The target was an ester cyclase from an Acidobacteriota bacterium.

Target sequence: MTRELIIQGLAEHQAGFLARSPEALTATHAPNGTFESPAHGLVTGRPAILEVYQYWYKAFPDFSLHWGSAVIEAPRAAVFWKFEGTTTGPFFGEVRPGTPIRMSGAAEYTFGDEGILSVRHIFDFSAVLVSAGVLKIKPA

Starting minibinder sequence: SEAARRSLQAAEDELEEFRASGSDGHEKLSLILFKIALYKIAIKELEEEAAQGGNFPKANAVLAHVNN

Predicted complex (target, then binder):
Amino acid sequence: MTRELIIQGLAEHQAGFLARSPEALTATHAPNGTFESPAHGLVTGRPAILEVYQYWYKAFPDFSLHWGSAVIEAPRAAVFWKFEGTTTGPFFGEVRPGTPIRMSGAAEYTFGDEGILSVRHIFDFSAVLVSAGVLKIKPA
Amino acid sequence: SEAARRSLQAAEDELEEFRASGSDGHEKLSLILFKIALYKIAIKELEEEAAQGGNFPKANAVLAHVNN
Repeated sequence: MTRELIIQGLAEHQAGFLARSPEALTATHAPNGTFESPAHGLVTGRPAILEVYQYWYKAFPDFSLHWGSAVIEAPRAAVFWKFEGTTTGPFFGEVRPGTPIRMSGAAEYTFGDEGILSVRHIFDFSAVLVSAGVLKIKPA
Repeated sequence: SEAARRSLQAAEDELEEFRASGSDGHEKLSLILFKIALYKIAIKELEEEAAQGGNFPKANAVLAHVNN
């Protein structure tokens, strides 16, 4: 994997987010690639990865991501991202609808000839669940 | 559809010019490749939405991003 091929793979993946297209996003993953996050744990293969993207876009149909410049050491890359979205559908429970959600995180990628071999997202999932009204903080 | 394909071709020409110029600006390369990827998605969505009756909400949303 060359640096230019990784830049291209990131561009294609990020374009899928701008298009809000679970299908376009899923196509950038290798057929047996993995997706890992605090929300879903480890997920393997395109059919399961498609379900992850569909779930997030159903919960936040308007969500957007913004990225910083990638740190690339082939075949690996890392980006820091910022998420914005409005609670709309269920999100690991019943949400407080119409609630603006902002969060920051990072994604670590490994690229191969067939696409993204693995991606691991890191973000504060419990904070999102509290903000969305799914979890409550105990009173002091 | 024809306008989106011309825009894709223009972006692909821009990539060829970038490579031929010997430029080493990775940020410019990323922007060109990102634009190409968005036009390809938009074209696929235009084709799918035409088959479903010619209302193009997905494709138009993608094209708005590229022109921004």

All structures and changes in binding described here were predicted by computation, and none was checked by measurement.

## Variant 1: A37I

Binder Ala37, in helix 2, rested against target Glu12. Replacing it with isoleucine was predicted to impair binding, so the starting design remained the running best. The variant could not be placed reliably on the target, perhaps because a bulky, β-branched side chain did not fit this spot.

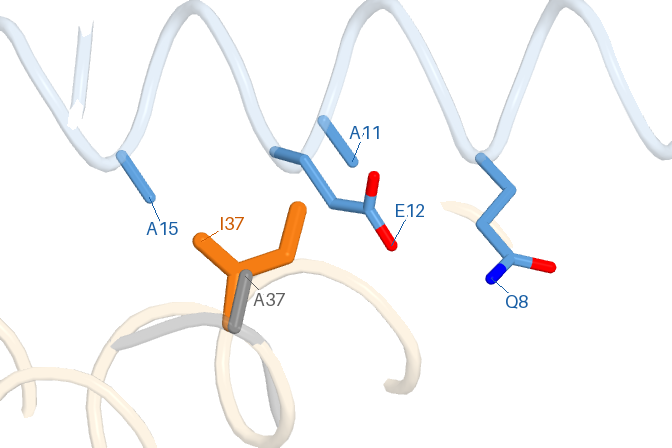
A37I overlaid on the earlier pose, with the old side chain gray, the new one orange, and target Gln8, Ala11, Glu12 and Ala15 blue. Dashes in these pictures mark polar contacts in a single prediction; the text goes by what most predictions agree on, which may be fewer bonds.

## Variant 2: I41Y

I41Y put an aromatic ring where binder Ile41 had touched target Ala15, Ala19 and Ala24. The predicted loss was large, and the mutation was dropped. No dependable binding geometry emerged. The three alanines probably formed a shallow patch that suited a compact aliphatic group better than a long, rigid ring.

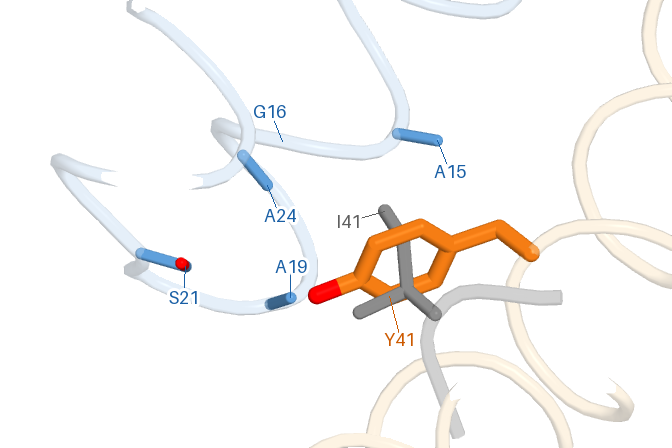
I41Y beside target Ala15, Ala19 and Ala24.

## Variant 3: E27Y+L38F

Binder Glu27 only grazed target Ser69, whereas binder Leu38 lay against target Ala15 and Leu18. Making both aromatic ranked far lower, and neither mutation was kept. The modelled complex was uncertain. Crowding at position 38 was a plausible cause, but the two effects could not be separated.

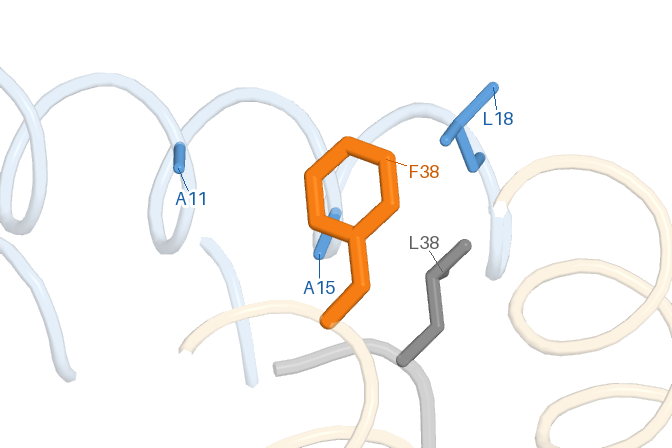
L38F with target Ala11, Ala15 and Leu18.

## Variant 4: S30V+E45Y

Binder Ser30 lightly brushed target Ile7 and Ala11, and binder Glu45 just reached target Ser21. The double mutation brought a predicted gain and became the running best.

Binder Val30 packed against target Ile7, a contact that binder Leu29 lost, and Tyr45 hydrogen-bonded to target Ser21. Either the added nonpolar surface or the new polar contact could have helped.

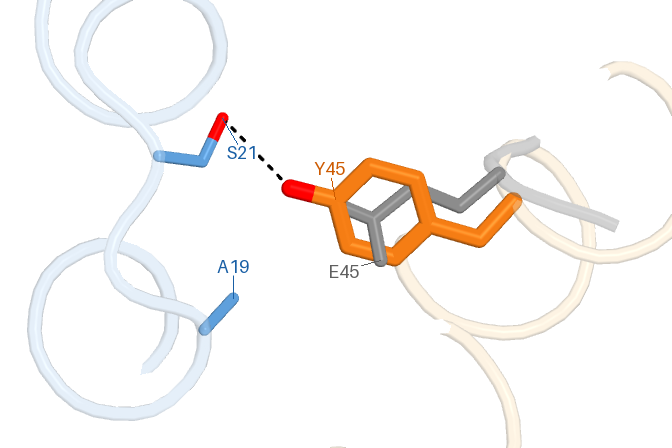
E45Y near target Ala19 and Ser21.

## Variant 5: L38F+I41E

Between them, binder Leu38 and Ile41 covered target Ala15, Leu18, Ala19 and Ala24. With phenylalanine and glutamate in their places, predicted affinity decreased sharply, and the pair was discarded. No trustworthy pose was obtained. Burying a charge against alanines would probably be costly, although L38F, shared with variant 3, may also have contributed.

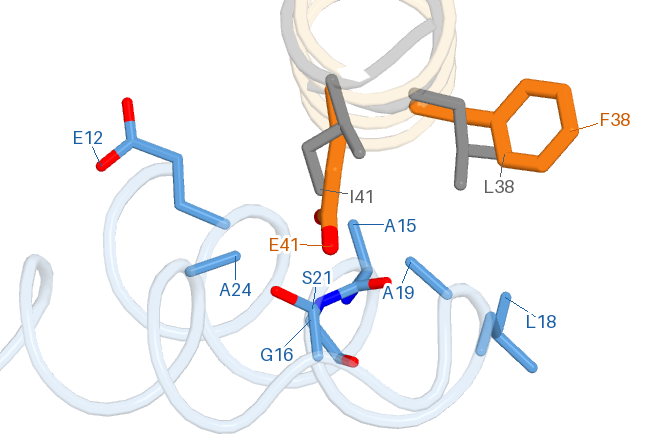
L38F+I41E overlaid on the earlier pose, with target Ala15, Leu18, Ala19 and Ala24.

## Variant 6: H26E

In the running best, binder His26 touched target Arg3 and Ile7 and hydrogen-bonded to the arginine. H26E was predicted to improve binding and was carried forward. Glutamate kept both packing contacts and formed a salt bridge with Arg3. A full negative charge likely complemented the arginine better than a mostly neutral histidine had.

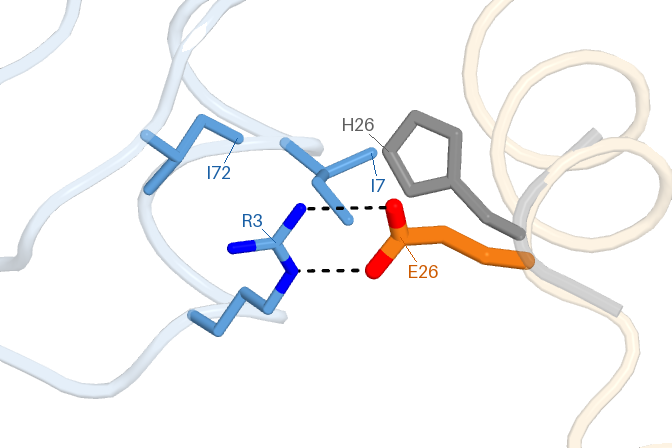
H26E with target Arg3, Ile7 and Ile72.

## Variant 7: L29E+A61K

Two charges were introduced, one at binder Leu29, which leaned on target Glu4, and one at Ala61 in binder helix 3, which had no lasting target contact. The variant ranked about level with the running best and was not adopted.

Glu29 made no stable contact, while Lys61 reached target Leu18 but sat near the like charge of target Arg20. The binder also shifted, gaining some contacts along helix 2 and losing others. These effects may have cancelled.

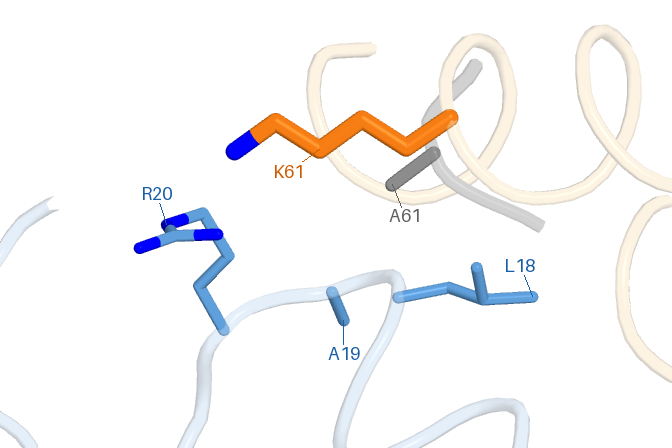
A61K near target Leu18, Ala19 and Arg20, with the old binder overlaid on the new pose.

## Variant 8: F34L+L46M

Binder Phe34 sat among target Ala11, Gln14, Ala15 and Leu18, while binder Leu46 had no consistent partner on the target. F34L+L46M outperformed the running best in silico and replaced it.

Leu34 touched the same residues as the ring had, Met46 stayed unengaged, and binder Leu29 regained target Ile7. The smaller leucine may have let the helices settle together more comfortably, but neither mutation was tested alone.

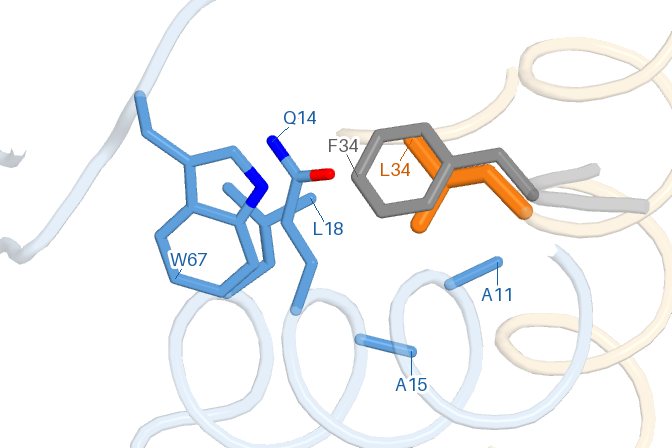
F34L among target Ala11, Gln14, Ala15 and Leu18.

## Variant 9: L34T+L38Y

Binder Leu34 and Leu38 both contacted target Ala15 and Leu18, with Leu34 also reaching target Ala11 and Gln14. Exchanging them for threonine and tyrosine gave a predicted loss, so both leucines stayed.

In a shifted pose, Thr34 only skimmed target Ile7, while Tyr38 met target Ala11 and hydrogen-bonded to Gln14. Contacts appeared elsewhere, but binder Glu26 and Leu29 lost packing near the start of the target helix. The new interactions apparently did not make up for the disturbed nonpolar fit.

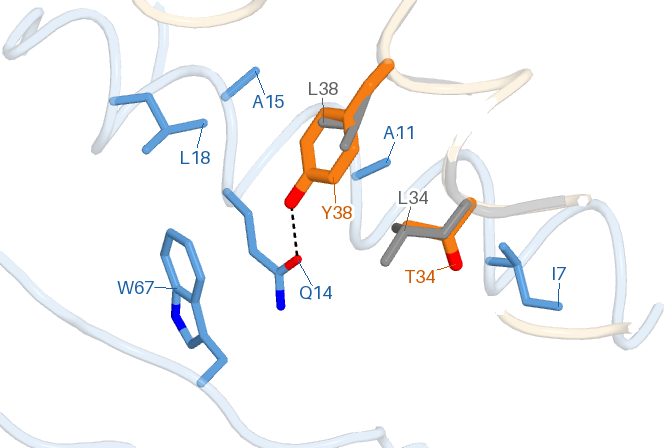
L34T+L38Y with target Ile7, Ala11, Gln14 and Leu18, the old binder overlaid on the new pose.

## Variant 10: L29I

L29I swapped binder Leu29, which lay against target Glu4 and Ile7, for its isomer. It underperformed in silico and was set aside. Ile29 held no persistent target contact, and binder Glu26 lost its packing against target Arg3. Shape probably mattered here, since isoleucine is similarly hydrophobic but branches closer to the backbone.

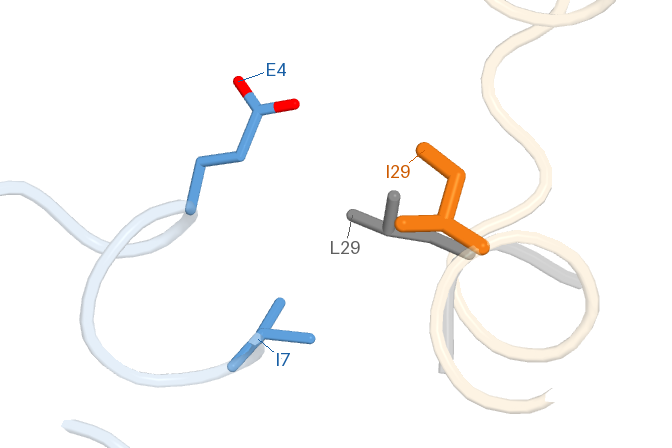
L29I beside target Glu4 and Ile7.

## Variant 11: A50E

Binder Ala50 had no regular contact with the target. A50E left predicted affinity essentially unchanged and was not retained. The glutamate found no partner either, as expected for a position outside the interface.

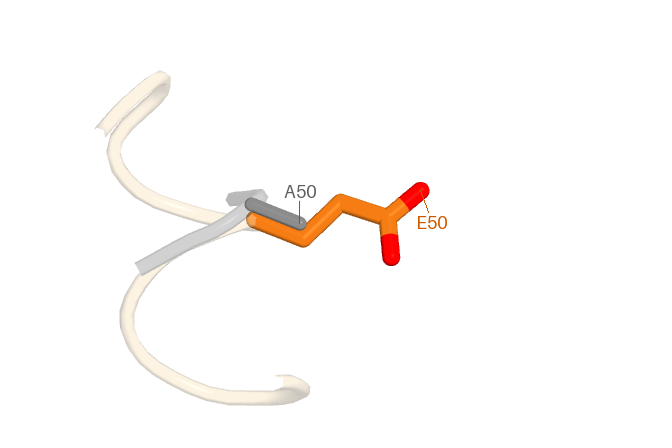
A50E, with no target residue near enough to be drawn.

## Variant 12: L33M

Binder Leu33 packed against target Ile7 and Gln8. Methionine in its place ranked about the same, so leucine remained. Met33 preserved those contacts and added target Glu4. The cost of ordering a more flexible side chain may have offset the extra reach.

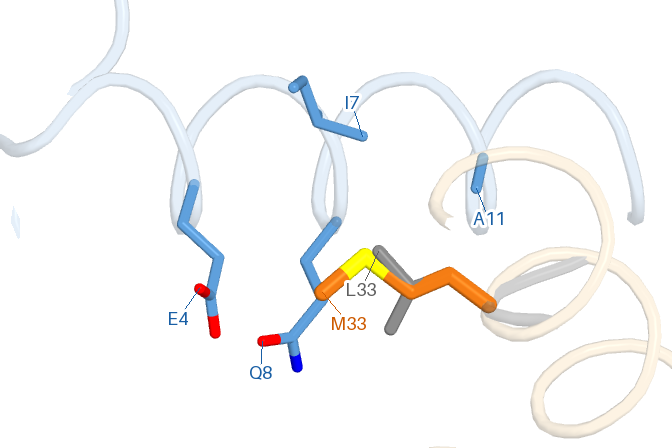
L33M with target Glu4, Ile7, Gln8 and Ala11.

## Variant 13: H65V

Binder His65, in helix 3, touched target Leu18 and hydrogen-bonded to its backbone. Predicted affinity increased with H65V, which joined the running best.

Valine gave up the hydrogen bond but stayed against Leu18. Elsewhere, binder Tyr45 gained packing with target Ser21 and a hydrogen bond to target Glu23. A small nonpolar group may have suited the leucine better than histidine, which is costlier to remove from water.

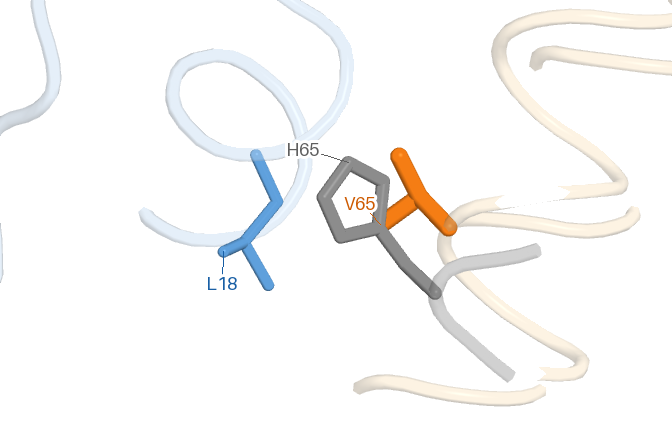
H65V next to target Leu18.

## Variant 14: I41Q+Y45N

Binder Ile41 covered target Ala15, Ala19 and Ala24, and binder Tyr45 hydrogen-bonded to target Ser21 and Glu23. Putting amides at both positions ranked lower, and the running best stood.

Gln41 made only glancing contacts and Asn45 had no stable ones, although binder Val30 picked up target Ile7. Poorer nonpolar coverage of the alanine patch was a likely cause, but position 45 may have shared responsibility.

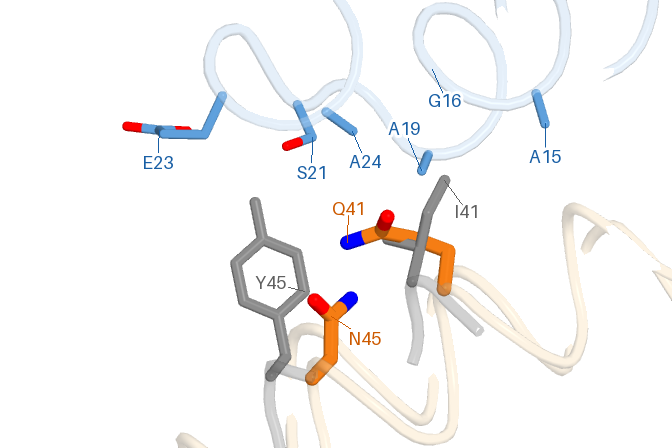
I41Q+Y45N with target Ala15, Ala19, Ser21, Glu23 and Ala24.

## Variant 15: Y45M

Y45M removed the binder tyrosine that bonded to target Ser21 and Glu23. The mutation was predicted to be roughly neutral, and tyrosine was kept. Met45 scarcely reached target Ala19 and Ser21, so the contacts did not explain the tie. Those hydrogen bonds may have been worth little in competition with water.

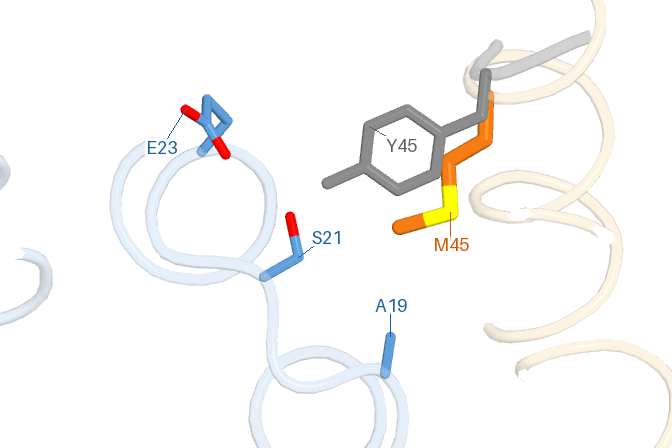
Y45M near target Ala19, Ser21 and Glu23.

## Variant 16: A37N

A37N placed a small amide where binder Ala37 met target Glu12. It performed comparably in silico and was not taken forward. Asn37 maintained the contact, binder Leu33 and Leu38 gained target Ala11 and Ala19 respectively, and binder Leu29 lost target Glu4. Taken with A37I, this suggested room for modest growth but not for a bulky, β-branched residue.

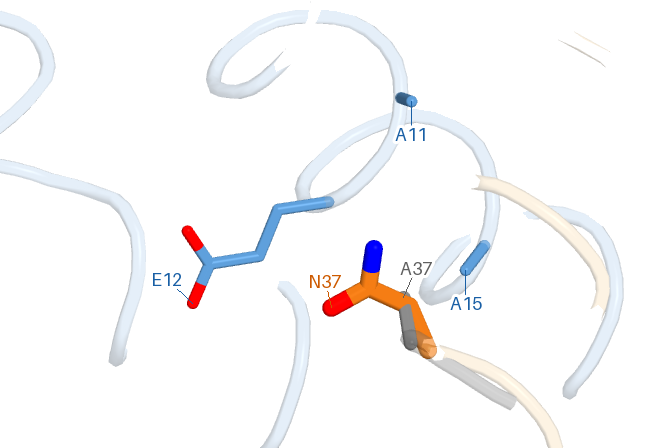
A37N beside target Ala11, Glu12 and Ala15.

## The overall best design

Variant 13, carrying H26E+S30V+F34L+E45Y+L46M+H65V, was the overall best. It ranked far higher than the start, and its interface was predicted with confidence.

Final sequence: SEAARRSLQAAEDELEEFRASGSDGEEKLVLILLKIALYKIAIKYMEEEAAQGGNFPKANAVLAVVNN

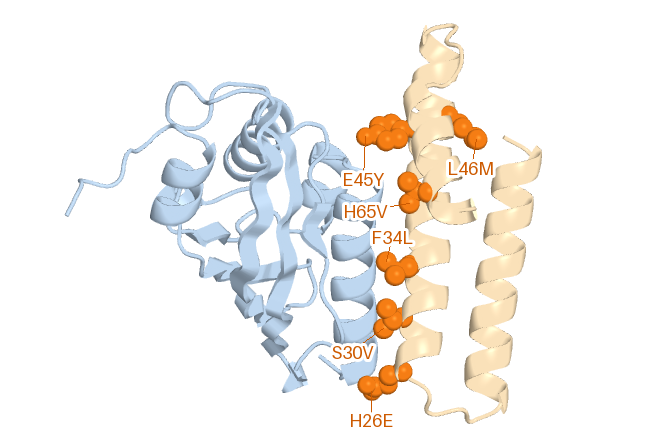
The whole final complex, with the target pale blue, the binder pale orange and side chains that differ from the start as orange spheres.

## What this target wants from a binder

The predictions favored an aliphatic stripe on binder helix 2, laid along the target from Glu4 to Ala24. Leucines at binder positions 29, 33, 34 and 38 and isoleucine at 41 carried it, with methionine tolerated at 33 and alanine or asparagine fitting at 37. From helix 3, binder Val62 and Val65 added compact nonpolar contacts with target Ala19 and Leu18.

At one end, the favored design matched charges, pairing binder Glu26 with target Arg3 and binder Arg19, which was never varied, with target Glu4. At the other, binder position 45 accepted tyrosine or methionine about equally.

The predictions argued against isoleucine at binder positions 29 and 37 and tyrosine at 41. On the weaker evidence of paired mutations, they also disfavored aromatic rings at 38, threonine at 34, and polar or charged residues at 41.